A lone tyrosine, set in a loop between two helices, is the only aromatic residue in this patch of a universal stress protein from Halobacteria. Around it lie small polar side chains, aliphatic ones and several acids.

The target sequence: MQRGLVVVDKTDAHRGLIREAAEHAVGADAELVLFTTMTREEFESNAETLETIGSVENVSYDSDTALDAAANDVREFAADLLPAGVDVDVVARATDDDERADAVLDLASERDCDHVFVLGRRRSPTGKALFGDIAQRIALNFDGYVTLATS

The starting binder, a 93-residue minibinder: SDYEKEAEELIRNLDYDGPEEAAAELMRWGKRQGDDPERIRIMIRLLESRADDVAEAIAEEEDEEDLERLREQLGFLNRLILFMKYRVKLRAQ

Predicted starting complex, target first:
Amino acid sequence: MQRGLVVVDKTDAHRGLIREAAEHAVGADAELVLFTTMTREEFESNAETLETIGSVENVSYDSDTALDAAANDVREFAADLLPAGVDVDVVARATDDDERADAVLDLASERDCDHVFVLGRRRSPTGKALFGDIAQRIALNFDGYVTLATS
Amino acid sequence: SDYEKEAEELIRNLDYDGPEEAAAELMRWGKRQGDDPERIRIMIRLLESRADDVAEAIAEEEDEEDLERLREQLGFLNRLILFMKYRVKLRAQ
């Protein structure tokens, strides 16, 4: 592994995923990219709130500020899980859930990632373990290593 | 302290039906604190406590109309927390 991409949401399961990715990065002397997304609806709601905040401060925030805030939030979420010697970048993008796997593959290609870390399981209403749609699409389409964490 | 009590009062009187004006009131409060990161962090903690209370209410609510309202309130609180945290980061740079 030279550069790993970690698909992140702010859950306890994702803390475990980040910890695993960090252990790999230390062992391989590798870099990490932490990737999070928001839906286009969330992005628009965040942009609207920023416009209101900007009017109070007499400042014009652009829509990229919402993504920068989300990236900062993930960096803080991961701070105690990332060893000081690991080079980490955090990226946030607006994408709907049905496009999230493509967004992961696109970023992995853009950043020359050779390993993707993702939660691999979605439970059915009966509690049976199923591959998540995003994990399946990444595993089938990524040219590299994929680590699937199951909960 | 006087600024902690003011922050508590603002959160207690937060108008979820007017989220833009509520955000504006929190930003005006932050400006009155000189954007002091320690004071802003106190507001963040109070907002997080309020969000926890709303999340607990969601867990126990059975009425679908009330659930939808509570989820909207939680979404709004989470947005305020996100941007207040980002404001602290920019101030620290």
């Amino acid at each position: 592994m030279q550069r790993g991409l970690v698909v992140v949401d702010k859950t306890d399961a994702h803390r475990g995923l980040i910890r695993e990715a960090a252990e790999h990065a230390v062992g391989a002397d590798a870099e990490l990219v932490l990737f999070t997304t928001m839906t286009r609806e969330e992005f628009e709601s965040n942009a609207e709130t920023l416009e209101t905040i900007g009017s109070v401060e007499n400042v014009s925030y652009d829509s990229d500020t919402a993504l920068d805030a989300a990236a900062n939030d993930v960096r803080e979420f991961a701070a105690d899980l990332l060893p000081a010697g690991v080079d980490v970048d955090v990226v946030a993008r607006a994408t709907d859930d049905d496009e999230r796997a493509d967004a992961v593959l696109d970023l992995a290609s853009e950043r020359d990632c050779d390993h993707v870390f993702v939660l691999g399981r979605r439970r059915s209403p009966t509690g049976k373990a199923l591959f998540g749609d995003i994990a399946q699409r990444i595993a089938l389409n990524f040219d590299g290593y994929v680590t699937l964490a199951t909960s | 302290s006087d600024y902690e009590k003011e922050a508590e009062e603002l959160i207690r009187n937060l108008d979820y039906d007017g989220p833009e004006e509520a955000a504006a009131e929190l930003m005006r409060w932050g400006k009155r604190q000189g954007d002091d990161p320690e004071r802003i962090r106190i507001m963040i903690r109070l907002l997080e406590s309020r969000a926890d209370d709303v999340a607990e209410a969601i867990a126990e609510e059975e009425d679908e109309e009330d659930l939808e309202r509570l989820r909207e309130q939680l979404g709004f609180l989470n947005r305020l927390i996100l941007f207040m945290k980002y404001r602290v980061k920019l101030r620290a740079q």

Every structure and binding effect described here was computed, and none was measured. The binder met the target with its second and fourth helices. Each round altered the best design so far, called the parent.

The first round combined F83W and R87Q on the fourth helix. F83 lay against the target's N46, T49, L50, I53 and A69, while R87 formed a salt bridge with its E57. Carrying both substitutions, the binder was predicted to interact far more weakly than the parent, and no reliable complex emerged. Tryptophan may have been too bulky, and glutamine lacks the charge for a salt bridge, but their effects could not be separated.

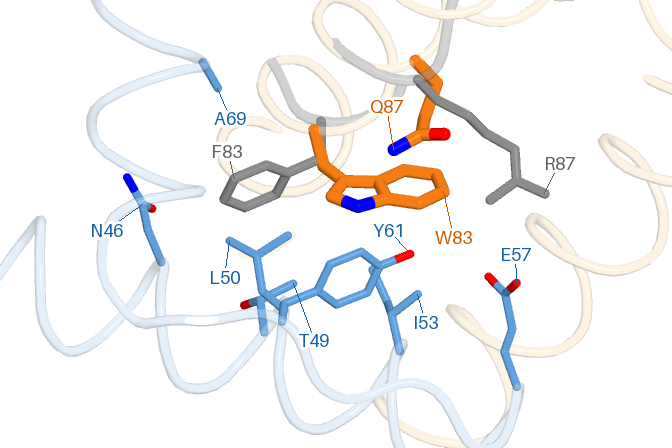
F83W and R87Q near the target's L50, I53 and E57, with old side chains gray, new ones orange and target residues blue. The close-ups each come from a single predicted structure, whose polar contacts are dashed; the discussion ignores those that don't recur across predictions.

Next came R79N, also on the fourth helix, where arginine touched the target's S45 and N46 and hydrogen-bonded to T49. Our calculations indicated that it strongly favored complex formation, and it entered the parent. Asparagine hydrogen-bonded to all of those residues, including the backbone of S45. Its short amide, both donor and acceptor, probably suited this polar stretch.

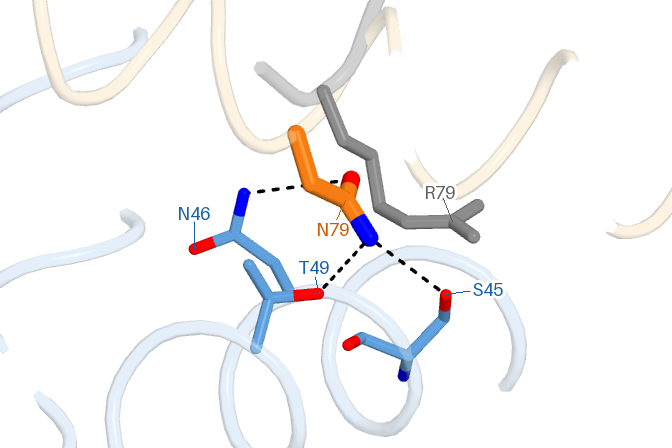
R79N beside the target's S45, N46 and T49.

G30M changed a second-helix glycine with no stable target contact. Introduced into the binder, it improved the predicted affinity and was kept. Methionine made no stable contact either, so the interface did not explain the gain. Replacing a flexible glycine may have steadied the helix.

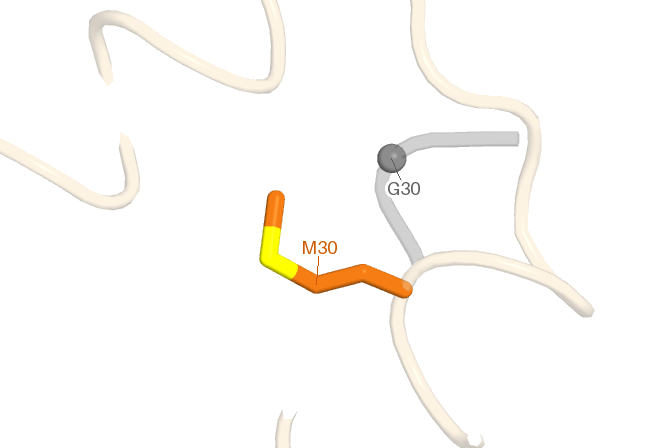
G30M, with no target residue close enough to draw.

Consider N79L, which replaced the asparagine bonded to the target's S45, N46 and T49. Relative to the parent, modelled affinity fell sharply. Leucine still rested on N46 and T49 but made no hydrogen bonds, suggesting that similar size could not stand in for polarity.

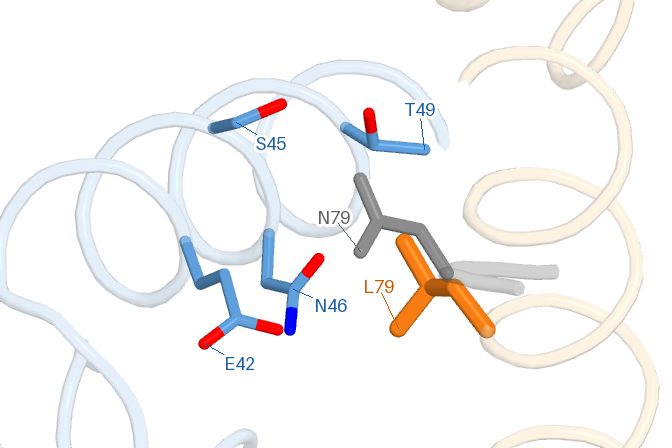
N79L near the target's S45, N46 and T49.

L80E altered a fourth-helix leucine that only grazed the target's T49 and I53. With it, the computed interaction was far weaker than the parent's, and the binder found no dependable placement. A carboxylate may have been costly beside I53 on an already acidic target, or may have disturbed the binder's own packing.

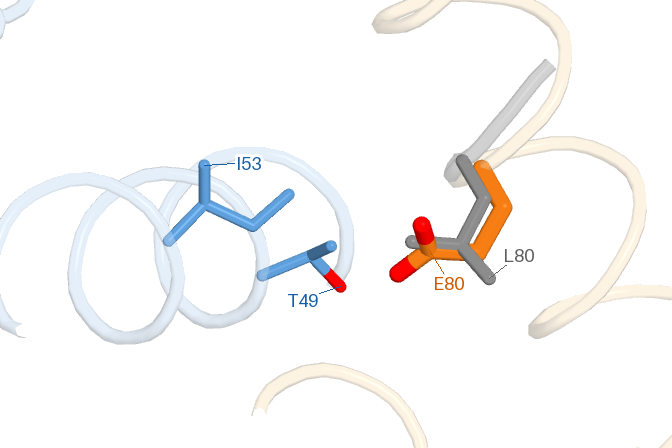
L80E beside the target's T49 and I53.

F83L exchanged the ring that, in this parent, sat against the target's L50, I53 and Y61. The calculations indicated that it strongly disfavored complex formation. Leucine touched T49, L50 and I53 but missed Y61, and the binder's N79 lost its hydrogen bonds to T49 and the S45 backbone. The ring probably both filled this space and helped seat the helix.

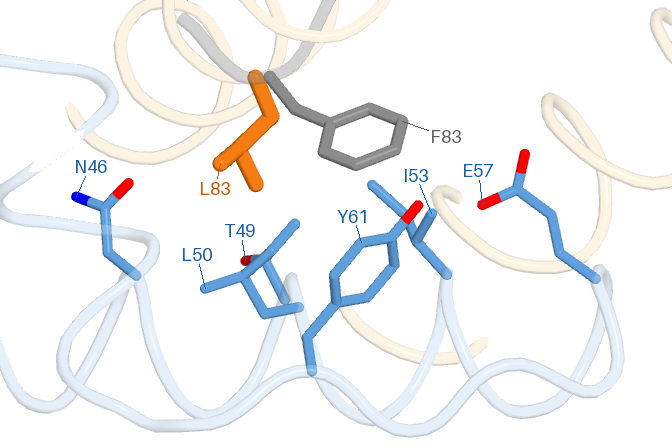
F83L among the target's T49, L50, I53 and Y61.

The next round paired E20R with N79R. E20, on the second helix, skimmed the target's T52, while N79 bonded to S45, N46 and T49. Together, the substitutions left predicted affinity about the same, and neither was kept. R20 brushed the target's E48 and T52, and R79 retained a hydrogen bond only to T49. Since arginine at 79 had fared much worse than asparagine earlier, a positive charge near E48 may have compensated, though E20R was never tried alone.

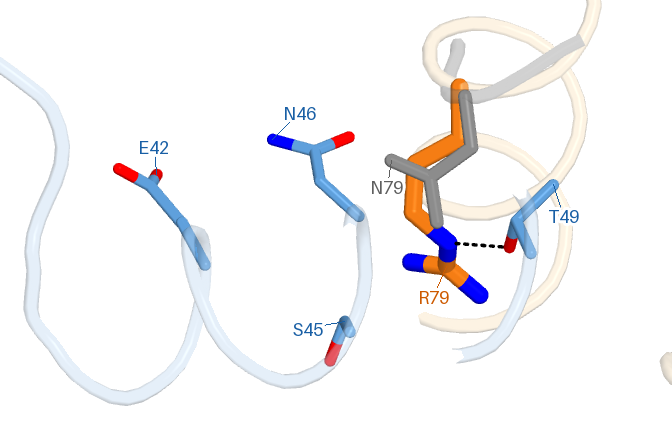
N79R near the target's S45, N46 and T49.

Now take L80Y, at the leucine lightly touching the target's T49 and I53. Modelled affinity was neither appreciably raised nor lowered, and leucine stayed. Tyrosine settled against I53. Set beside L80E, this suggested that the position tolerated a large uncharged side chain much better than an acid.

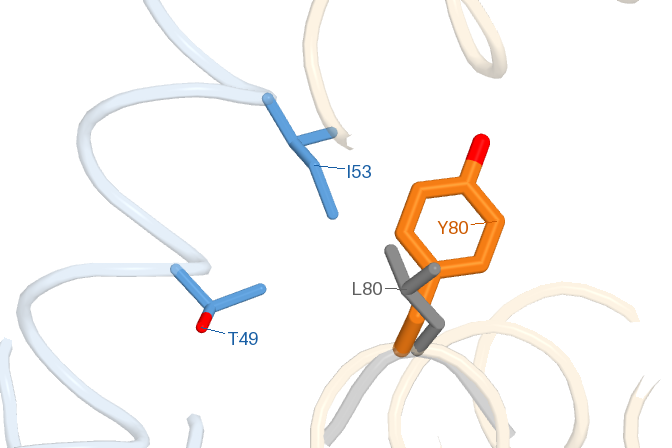
L80Y beside the target's T49 and I53.

L82K replaced a fourth-helix leucine lying on the target's A69, A70 and D73. Carrying it, the binder was predicted to interact far more weakly than the parent. Lysine hydrogen-bonded to N46 and still touched A69 and D73, but it lost A70 and formed no salt bridge. The binder's N79 also gave up part of its hydrogen bonding. The alanine surface seemed to need a nonpolar partner, despite the acid next door.

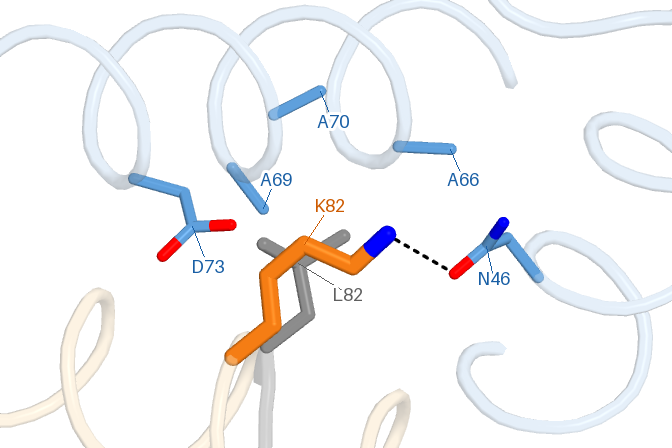
L82K near the target's N46, A69, A70 and D73.

Y86W enlarged a fourth-helix ring that rested on the target's T65, D68 and A69. Our calculations found it roughly neutral toward complex formation, so tyrosine remained. Tryptophan reached Y61 and held T65 and A69 while losing D68, apparently an even trade.

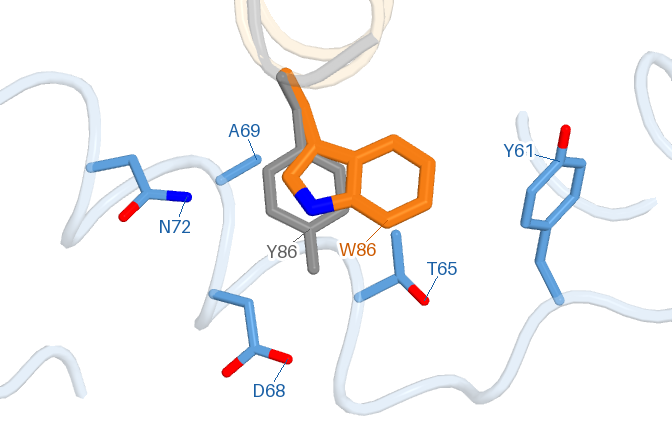
Y86W among the target's Y61, T65, D68 and A69.

On the second helix, A24T changed an alanine that scarcely reached the target's T52 and V56. Once introduced, it improved the computed affinity and joined the parent. Threonine packed against V56, its branched side chain probably closing a small gap.

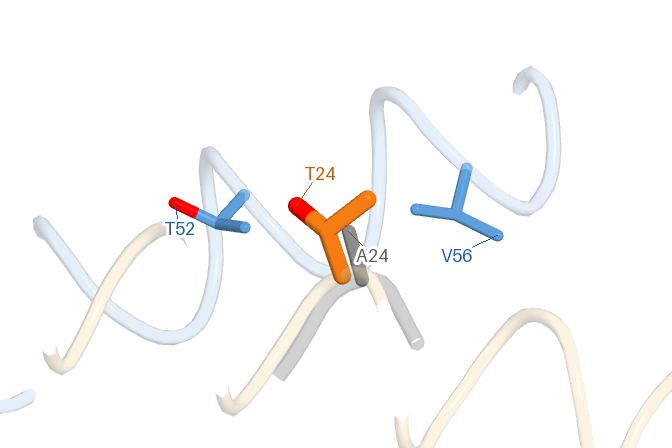
A24T beside the target's T52 and V56.

Consider W29L, at a second-helix tryptophan with no lasting target contact. Predicted affinity was lowered relative to the parent. Leucine made no lasting contact either, leaving the loss unexplained at the interface. The large ring may have supported the binder's own fold.

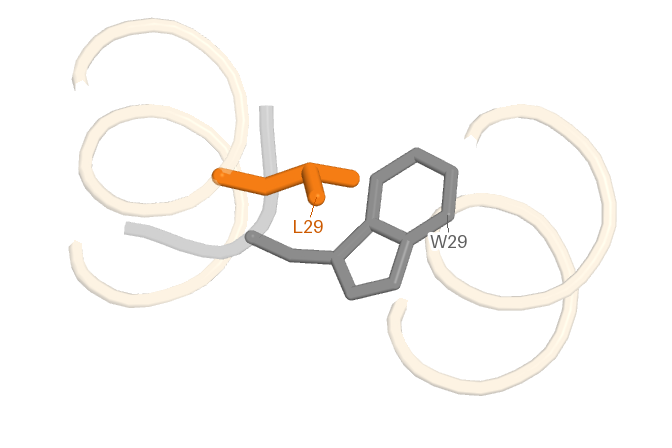
W29L, with no target residue within drawing range.

N79M returned to the asparagine hydrogen-bonded to the target's S45, N46 and T49. With methionine there, the modelled interaction was much weaker than the parent's. The side chain touched N46, T49 and L50 without forming hydrogen bonds. As with leucine, nonpolar contact seemed a poor replacement for them.

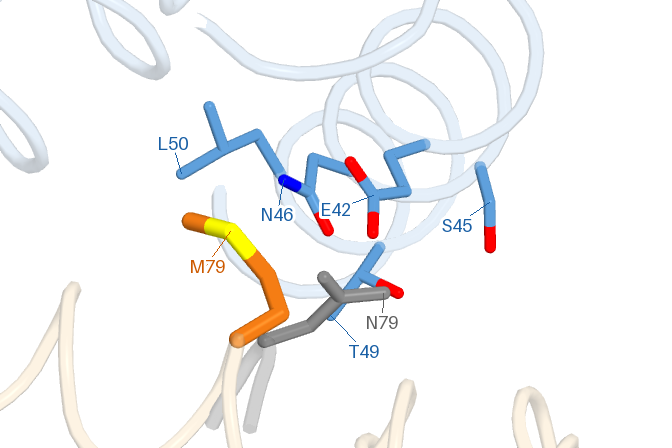
N79M near the target's S45, N46, T49 and L50.

A23T and F76L arrived together. A23, on the second helix, lay against the target's T52, and F76, on the fourth, grazed T49. The calculations indicated that the pair favored complex formation, and both were carried forward. T23 reached I53 as well as T52, while L76 remained marginal. Elsewhere, the binder's Y86 gained contact with the target's N72, and K89 hydrogen-bonded to it. Closer packing may have helped, but neither substitution could be credited alone.

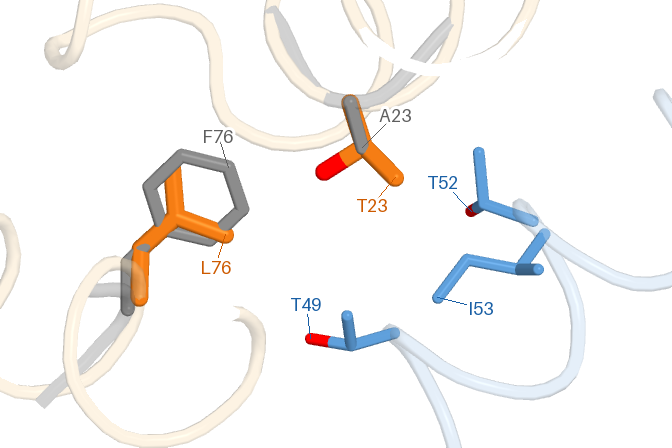
A23T and F76L near the target's T49, T52 and I53.

K89Y replaced that fourth-helix lysine, which both touched and hydrogen-bonded to the target's N72. Predicted affinity was essentially conserved, and the parent stood. Tyrosine kept the contact without the bond, implying that the bond was dispensable or that the ring made up for it.

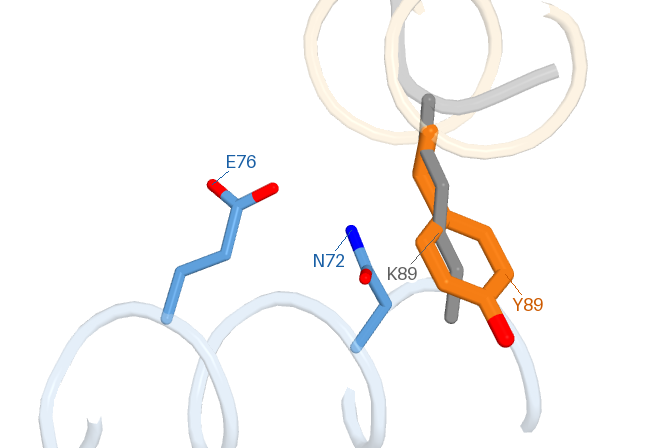
K89Y near the target's N72 and E76.

Next, take R87A, at the arginine paired with the target's E57. Computed affinity was lowered. Alanine made no persistent target contact, so the lost salt bridge was the likely cause. The drop was smaller than in the first round, hinting that F83W had contributed there, although the parent and the replacement at 87 both differed.

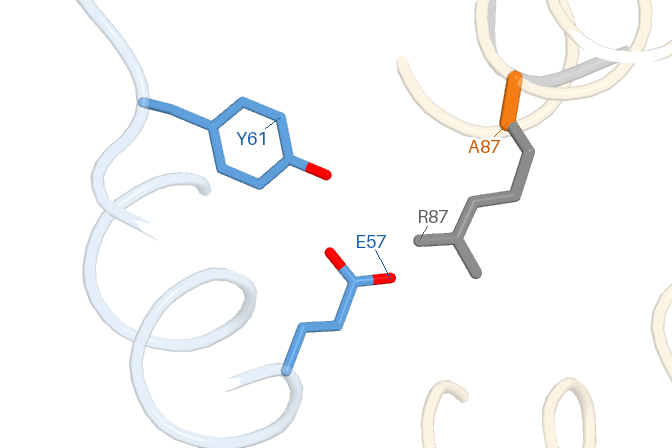
R87A near the target's E57 and Y61.

K85Y changed a fourth-helix lysine that formed a salt bridge with the target's D73 while sitting near its like-charged K10. Carrying it, the binder was expected to interact more weakly than the parent. Tyrosine only brushed N72, and the binder's L82 lost touch with A70. The attraction to D73 had probably outweighed any repulsion from K10.

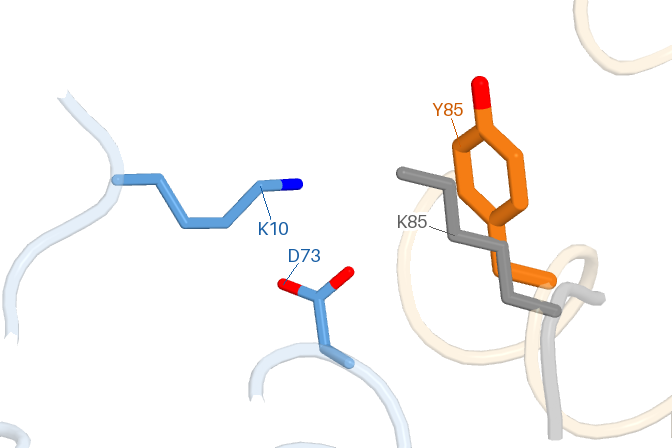
K85Y near the target's K10 and D73.

R28F was combined with K89W. R28, on the second helix, just reached the target's V56, and K89 was hydrogen-bonded to N72. Our calculations indicated that the pair was about neutral toward complex formation, and neither was adopted. F28 lay against V56, and W89 kept both contact and a hydrogen bond with N72. The added aromatic surface brought no evident net benefit, though opposing effects could have cancelled.

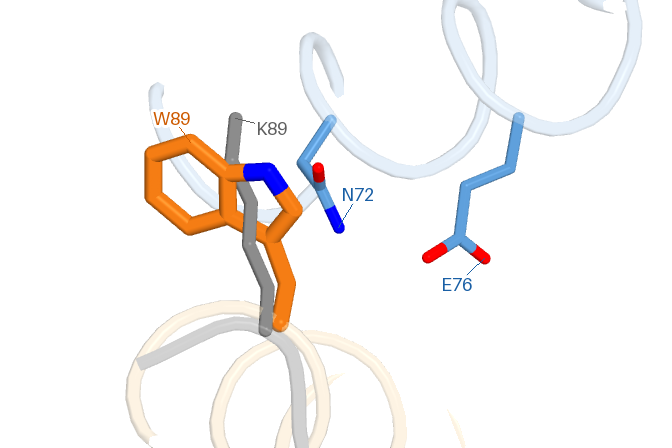
K89W near the target's N72 and E76.

The best design overall carried A23T, A24T, G30M, F76L and R79N, and was predicted to bind far better than the starting binder, with a confidently modelled interface.

Its sequence: SDYEKEAEELIRNLDYDGPEEATTELMRWMKRQGDDPERIRIMIRLLESRADDVAEAIAEEEDEEDLERLREQLGLLNNLILFMKYRVKLRAQ

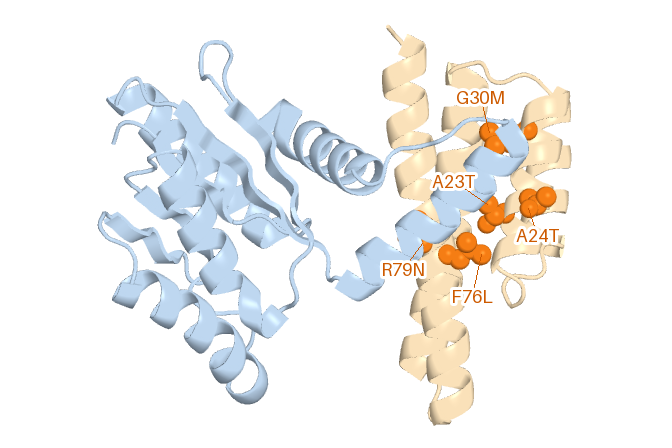
The whole final complex, with the target pale blue, the binder pale orange and side chains that differ from the start as orange spheres.

For this target, the predictions favor a binder whose fourth helix carries most of the interface. They favor asparagine at 79 to hydrogen-bond with the target's S45, N46 and T49, leucine at 82 over its A69 and A70, and phenylalanine at 83 against its L50, I53 and Y61. Positive side chains at 85 and 87 are preferred opposite the target's D73 and E57. There is more freedom at 86, where either tyrosine or tryptophan served, and at 89, which tolerated an aromatic ring.

On the second helix, the predictions favor modest side chains against the target's T52, I53 and V56: threonine at 24 and, tested only alongside leucine at 76, threonine at 23. M27 and K31, which also met the target here, were never varied. Away from the interface, methionine at 30 and tryptophan at 29 are preferred. The changes to avoid, by these calculations, are a nonpolar side chain at 79, an acid at 80, lysine at 82, shrinking 83 to leucine, and giving up either salt bridge.